Q: What is the target?

A: It is a TIGR00725 family protein, paired here with a 64-residue helical minibinder.

Q: Here is the target sequence: MQVGVIGSGSCYDDVCEFAFRLGQLLAERGCVVINGGLGGVMEAVSRGVSSRGGVAIGIVPGKDRRDANPYCKYVIATNMGHARNMIIVHSSDVLVAVGGGYGTVSEMAIALKEGKRVVAYKPAVKLEGLIVVKTPEEAVSKALEGLE

And the starting binder: MSELEKEVEAFFEEVEKTPEYEELKEDLEEFEGQIEDYKEFGYDEEILREIFNVFKKLVEEKLQ

Computed backbone of the complex, before any changes:
């Protein structure tokens, strides 16, 4: 099961804590976590995955694998800039948006258009089709429901 | 410049006239970069237009 996690390159307080715990829970379920490899939500979720010995794959926008946060077990350098976001979407069975704002609209919109489930924690924008959750445990439950 | 890029610019010029612009400025710039990158890597205009329409609707809702 490959789970895409999307969110801002910065995060604070409850959003960071959610991302970290989400990563732990996904790793415990044996999921591979795919993300953008950078900071904020991407780093927090990768750290949570790593803390449980799981696999986080970072898909970075530039040429250099070393741009990735230190918690991604594997890193793919793309040099695709923003377009690397679609690698995340297409490589994921489901997506979890953690605090997604206007910067994640394109990812969420494409995922929903392709019929993929998108679970969201504290989305800053109201996009039809999101499954909004309040806890990381709920996020994992909703993300994996019927897909195991 | 494609027809979609002209539509995006026209919409952004309208947003620039609103008090919300300073709050949205970086998001608008990032979205423009996203469209350019998606086009470069092969997403066709129909898909890009759908993404723009979703983004535009969300921005318009904030302006209300």
């Amino acid at each position: 099961m490959q789970v895409g996690v999307i969110g801002s390159g910065s995060c604070y307080d409850d959003v960071c804590e959610f991302a970290f715990r989400l990563g732990q829970l996904l790793a415990e379920r044996g999921c591979v976590v795919i993300n953008g490899g950078l900071g904020g939500v991407m780093e927090a979720v990768s750290r949570g995955v790593s803390s449980r010995g799981g696999v986080a794959i970072g898909i970075v926008p530039g040429k250099d694998r070393r741009d990735a946060n230190p918690y991604c077990k594997y890193v793919i350098a793309t040099n695709m800039g923003h377009a690397r976001n679609m690698i995340i979407v297409h490589s994921s069975d489901v997506l979890v948006a953690v605090g997604g704002g206007y910067g994640t609209v394109s990812e969420m919109a494409i995922a929903l258009k392709e019929g993929k489930r998108v679970v969201a924690y504290k989305p800053a924008v109201k996009l039809e089709g999101l499954i909004v959750v309040k806890t990381p445990e709920e996020a994992v439950s909703k993300a994996l429901e019927g897909l195991e | 410049m494609s027809e979609l890029e002209k539509e995006v610019e026209a919409f952004f010029e309208e947003v620039e006239k609103t008090p919300e612009y300073e709050e949205l400025k970086e998001d608008l710039e990032e979205f423009e970069g996203q469209i350019e990158d998606y086009k470069e890597f092969g997403y066709d205009e129909e898909i890009l237009r759908e993404i723009f329409n979703v983004f535009k609707k969300l921005v318009e809702e904030k302006l209300q």

What is the site like?

A: It spans target helices and loops, including M80, H82, A83 and M86, a stretch from Y102 to K113, and V125. The binder meets it with helices 2 and 3 and their connecting loop. Every residue mentioned from 79 upward is the target's, and lower numbers are the binder's. All structures and outcomes here come from computation, not measurement.

Q: How does the mutant Q34→T/R49→Y/V54→A fare?

A: It outperforms the start in silico and becomes the current lead. On helix 2, T34 gives up glutamine's hydrogen bonds to G103 and S106, keeps H82 and adds packing against Y102. On helix 3, the smaller A54 meets V105 and S106 instead of A109, while position 49 has no stable contact either way. E30 and F31 also gain Y102, and E46 forms a salt bridge with K113. Smaller side chains may let the helices settle better, but no single mutation can take the credit.

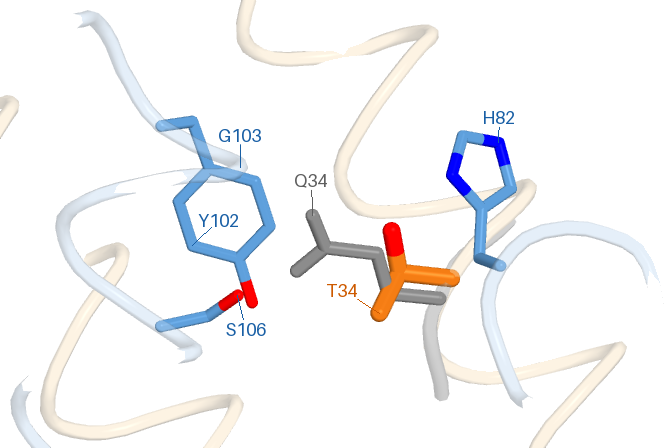
Q34→T with target H82, Y102, G103 and S106, showing the old side chain in gray, the new in orange and target residues in blue. Only one of the repeated predictions is pictured each time, with dashes for its possible hydrogen bonds; some don't hold up in repeat predictions, and the text doesn't count them.

Q: What about I47→Y on helix 3?

A: Predicted binding is essentially unchanged, so the mutation is not kept. Isoleucine touches K113, whereas tyrosine also reaches M86, I110 and E114, hydrogen bonding to the last. The wider footprint brings no clear benefit here.

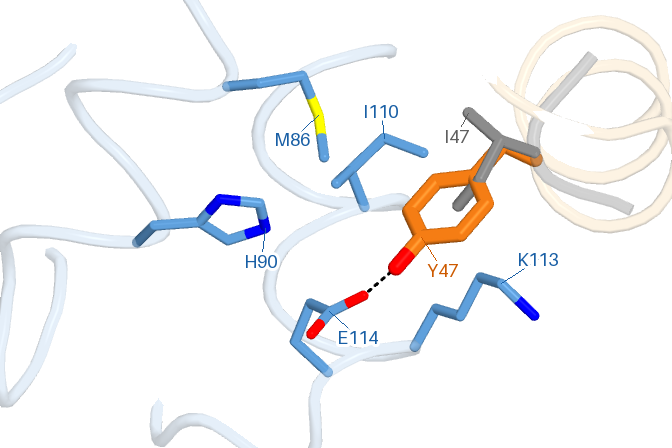
I47→Y with target M86, I110, K113 and E114.

Q: And Y38→F/Y43→F/K62→E?

A: Computed binding goes down. Without their hydroxyls, F38 still lies against A83, M86 and I110, and loop residue F43 against M86. Position 62 has no lasting contact before or after. Elsewhere, T34 loses Y102 and E50 loses A109, which may matter, but the mutated residues' own contacts do not explain the drop.

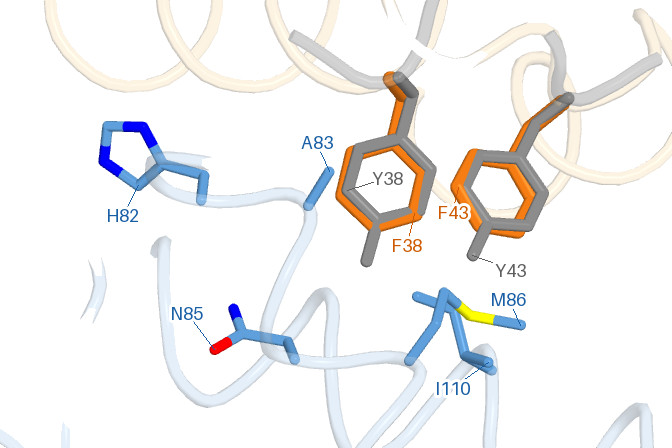
Y38→F/Y43→F with target A83, M86 and I110.

Q: What does D27→E do on helix 2?

A: It makes predicted binding much weaker. The longer glutamate rests against Y102, which aspartate only grazes, but F31 and T34 both lose that tyrosine. In this setting, the added reach may disrupt more useful packing around the ring.

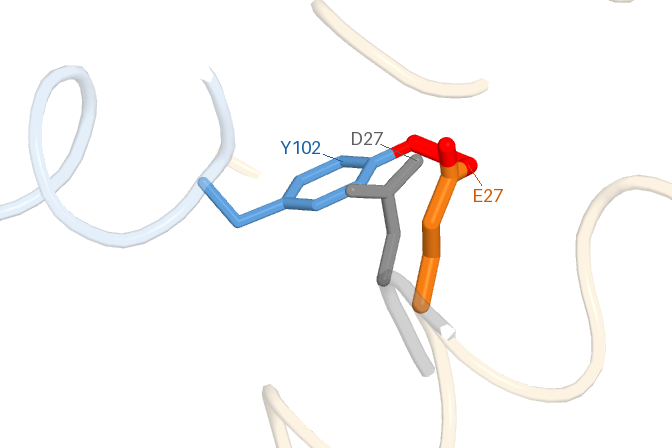
D27→E with target Y102.

Q: How about I51→L on helix 3?

A: Computed binding goes up, and this mutant becomes the current lead. Both residues touch I110 and hydrogen bond to Y102 through their backbone, so the contacts leave the gain unexplained. Leucine's different branching or greater preference for helices could contribute.

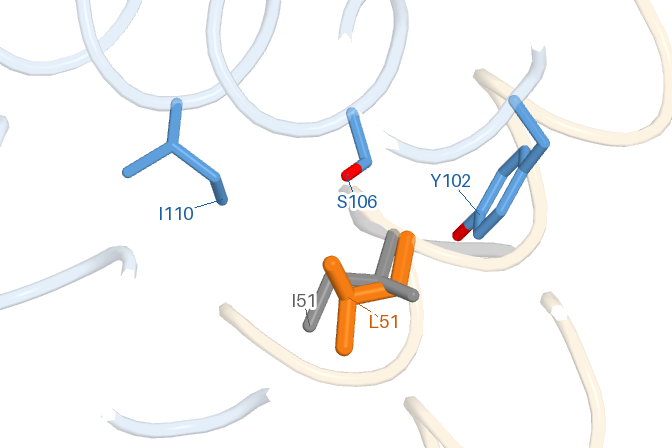
I51→L with target Y102, S106 and I110.

Q: What happens with D37→A/Y38→N/F41→L, all on helix 2?

A: The mutant underperforms badly in silico and cannot be reliably placed on the target. In the current lead, D37 hydrogen bonds to H82, while Y38 and F41 together cover M80, A83 and M86. Removing the carboxylate and both rings probably undermines this end of the interface.

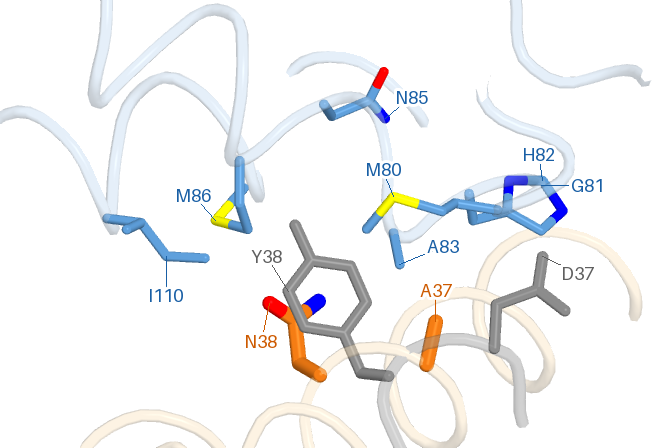
D37→A/Y38→N with target M80, H82, A83 and M86.

Q: And F31→L/T34→A/A54→I?

A: Predicted binding is far weaker, with no dependable bound arrangement. Beforehand, F31 and T34 both touch Y102, and A54 sits against V105. Trimming the first pair may loosen the packing, while isoleucine may crowd the space at 54.

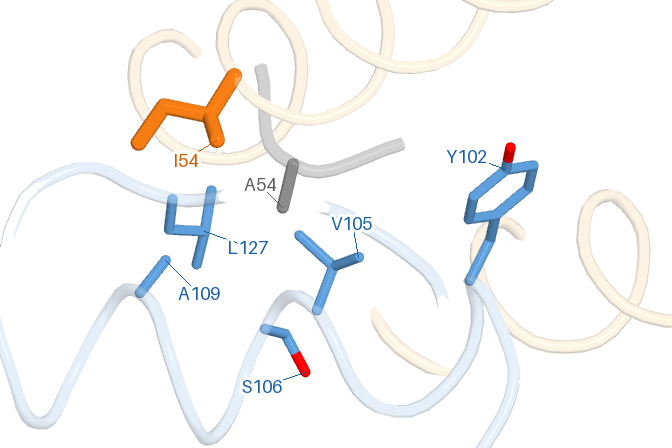
A54→I with target Y102, V105, S106 and A109.

Q: What comes of Y43→H/L51→P/K57→Q?

A: Computed binding goes down sharply. H43 retains M86, and Q57 meets V125, which lysine only brushes. P51 touches S106, A109 and I110 but lacks leucine's backbone hydrogen bond to Y102, and E30 loses its bond to G103. Proline distorting helix 3 is a plausible cause, though it is not tested alone.

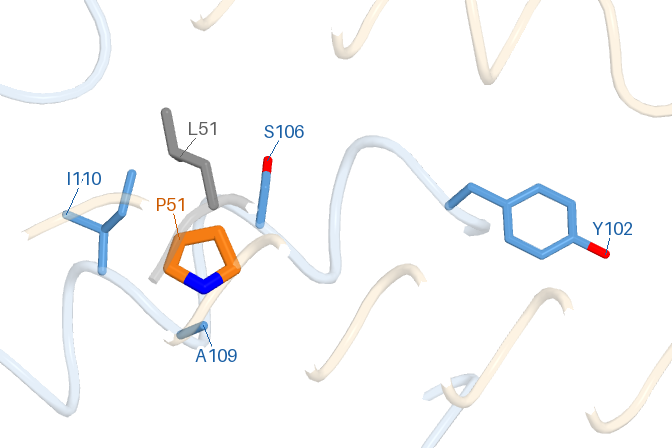
L51→P with target Y102, S106, A109 and I110.

Q: How does D37→L/F41→L/I47→F compare?

A: It greatly underperforms the current lead in silico. L37 touches A83 but cannot make aspartate's hydrogen bonds to H82, L41 moves from M80 and A83 to M86, and F47 adds A109. The binder shifts, taking E30 and F31 off Y102, which suggests the replaced residues help hold it in position.

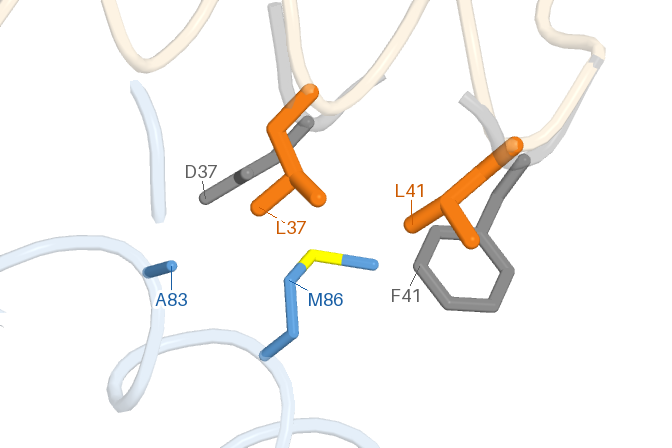
D37→L/F41→L with target A83 and M86, the old binder overlaid on the new pose.

Q: What about D27→E/I47→Y/E50→V?

A: Predicted binding is stronger, and all three mutations enter the current lead. E27 keeps the packing and hydrogen bond to the Y102 backbone that D27 has by now. Y47 exchanges I110 for M86 and E114, hydrogen bonding to the latter. On helix 3, V50 covers A109 and I110 as well as the K113 that glutamate touches.

Alone, in an earlier lead, D27→E is very costly and I47→Y neutral. Valine may suit this nonpolar patch, but the mutations could also depend on one another or on L51.

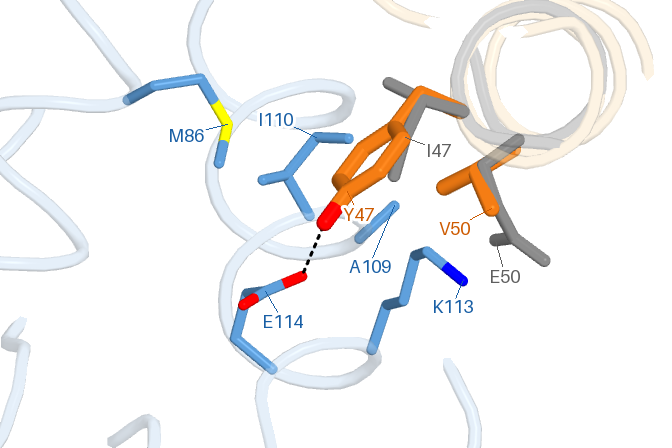
I47→Y/E50→V with target M86, A109, I110, K113 and E114.

Q: What does K57→Y do on helix 3?

A: Computed binding stays about level, and K57 remains. Either side chain lies against V125 and L127, so lysine's hydrocarbon stem may already supply what the ring offers.

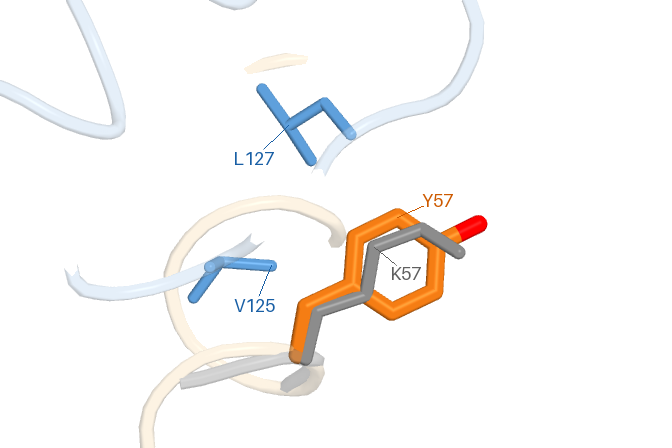
K57→Y with target V125 and L127.

Q: And E7→Q/E9→A/E60→K?

A: This mutant matches the current lead in silico, more or less, and is not carried forward. Positions 7 and 9 on helix 1 and 60 on helix 3 make no persistent target contact in either form, consistent with their charges mattering little.

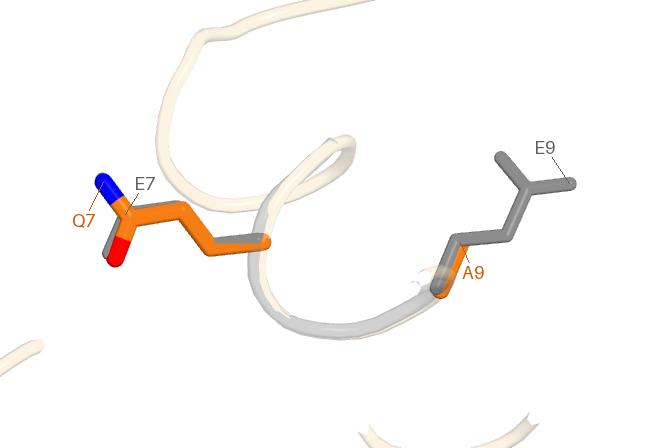
E7→Q/E9→A, with no target residue near enough to draw.

Q: How does D37→R/F55→L/L58→Q fare?

A: Its predicted binding is much weaker. R37 leaves G81 and H82 to hydrogen bond with the backbone of N79 and M80. On helix 3, L55 still touches Y102, while Q58 bonds to that residue's backbone and loses V125. E27 meanwhile loses its own bond to Y102. The new polar contacts apparently fail to replace the old bonds and hydrophobic packing.

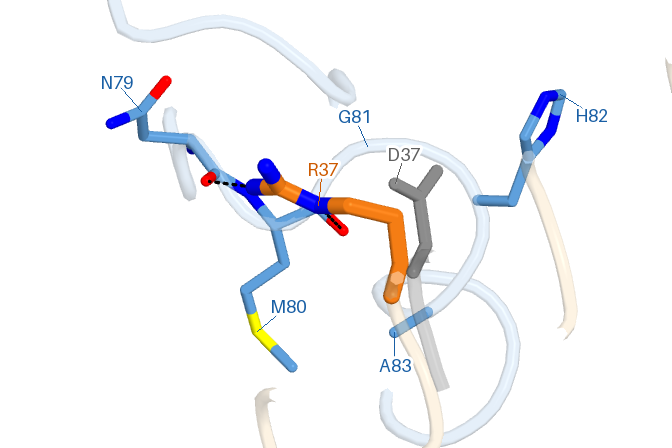
D37→R with target N79, M80, G81 and H82.

Q: What happens with T34→L/Y47→V/V50→Y?

A: Computed binding goes down steeply, leaving no trustworthy model of the complex. In the current lead, T34 fits against H82 and Y102, Y47 bonds to E114, and V50 covers A109 and I110. Larger residues at 34 and 50 may not fit, and valine at 47 has no hydroxyl to offer.

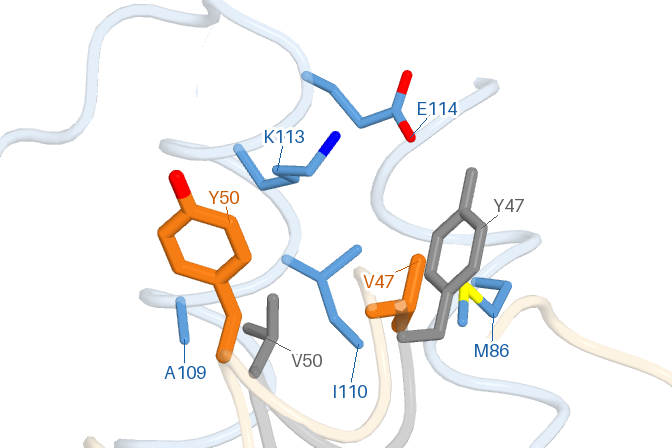
Y47→V/V50→Y with target M86, A109, I110, K113 and E114.

Q: And D37→E/F41→E/Y47→N?

A: It underperforms in silico by a wide margin. E37 preserves hydrogen bonding to H82, but E41 puts a charge where phenylalanine covers the nonpolar M80 and A83, probably a poor match. N47 gives up M86 and E114 for I110 and a hydrogen bond to K113, while E46 loses its salt bridge there. Either region could account for the decline.

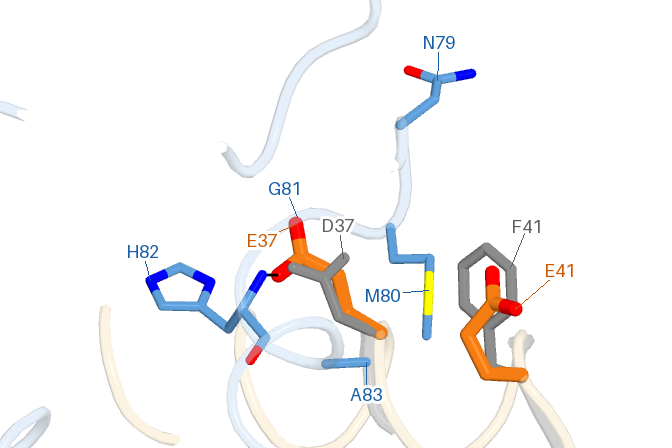
D37→E/F41→E with target M80, G81, H82 and A83.

Q: What about F31→H/Y47→F/K57→F?

A: Predicted binding is far weaker, and the binder's placement becomes uncertain. Histidine puts a more polar ring where F31 meets Y102, and F47 lacks the hydroxyl that bonds to E114. Since position 57 tolerates tyrosine beside V125 and L127, the other two mutations seem likelier causes.

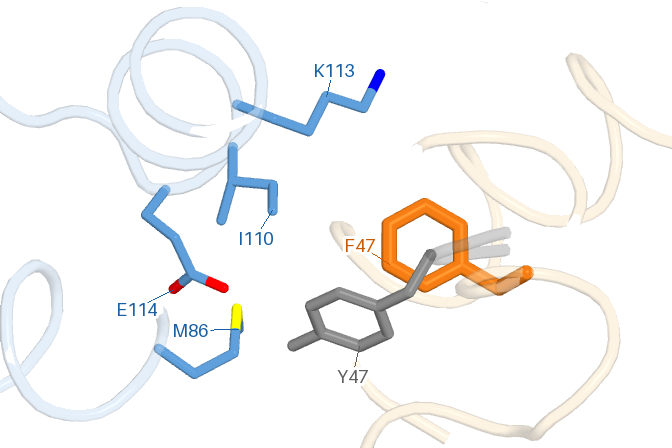
Y47→F with target M86, I110, K113 and E114.

Q: How does G33→S/D37→W/A54→L turn out?

A: It underperforms heavily in silico, with no convincing docked structure. G33 only skims H82, and A54 lightly touches the surface around V105 and S106, but light contact need not mean spare room. Added bulk may obstruct the fit, and tryptophan removes the carboxylate that bonds to the H82 backbone.

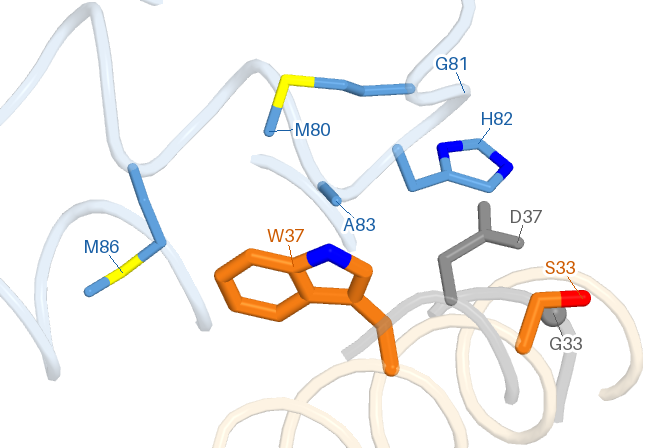
G33→S/D37→W with target M80, G81, H82 and A83.

Q: What comes of E30→Y/F41→I/L51→N?

A: Computed binding goes down a long way. Y30 lies against H82, Y102 and G103 but loses glutamate's hydrogen bond to the G103 backbone. I41 retains M80 and A83, while N51 trades packing against I110 for additional hydrogen bonds to Y102 and S106. Those bonds may not repay the cost of burying a polar group.

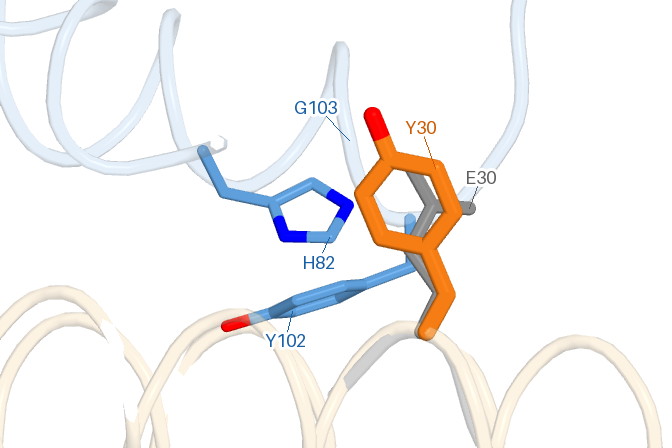
E30→Y with target H82, Y102 and G103.

Q: And Y38→K/F41→L/L58→I?

A: Predicted binding is much weaker, and no reliable pose emerges. The mutant removes the rings covering M80, A83 and M86, introduces a charge there, and reshapes the side chain touching Y102 and V125. Lost aromatic packing is a reasonable suspect, but the effects cannot be separated.

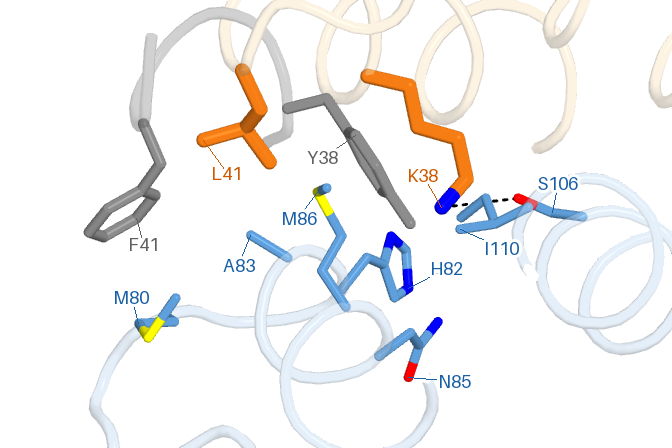
Y38→K/F41→L with target M80, H82, A83 and M86.

Q: Which design is best overall?

A: The one carrying D27→E/Q34→T/I47→Y/R49→Y/E50→V/I51→L/V54→A. It far outperforms the start in silico, and its interface is predicted with confidence.

Its sequence is: MSELEKEVEAFFEEVEKTPEYEELKEELEEFEGTIEDYKEFGYDEEYLYVLFNAFKKLVEEKLQ

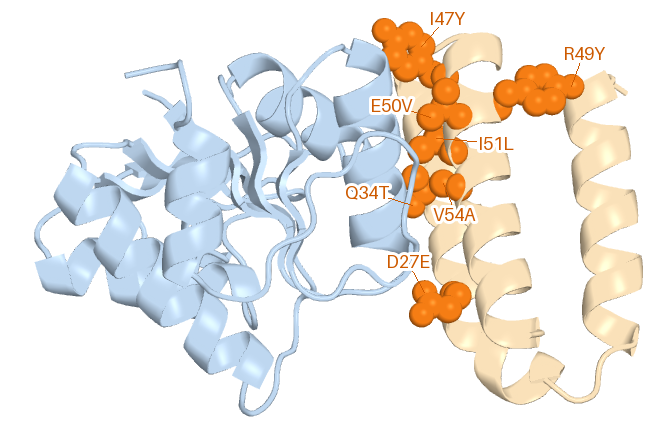
The whole final complex, with the target in pale blue, the binder in pale orange and side chains that differ from the start as orange spheres.

Q: What does this target want from a binder?

A: The predictions favor surrounding target Y102 with hydrophobic F31, F55 and L58, while acidic E27 and E30 hydrogen bond to the backbone of Y102 and G103. The value of E27 depends on its surroundings. Nearby, they favor compact T34 and A54, and leucine over isoleucine at 51.

Around target M80 to M86, they favor a carboxylate at 37 for the H82 backbone and aromatic rings at 38, 41 and 43. Along target A109 to E114, the preferred combination is nonpolar V50, Y47 bonding to E114, and E46 pairing with K113. Position 57 accepts lysine or tyrosine.

They disfavor mutants that add bulk at 34 or 54, put proline or asparagine at 51, remove the acid at 37, or replace the rings at 38 and 41 with smaller or charged groups. Those warnings come from combined mutations, so each individual effect remains an inference.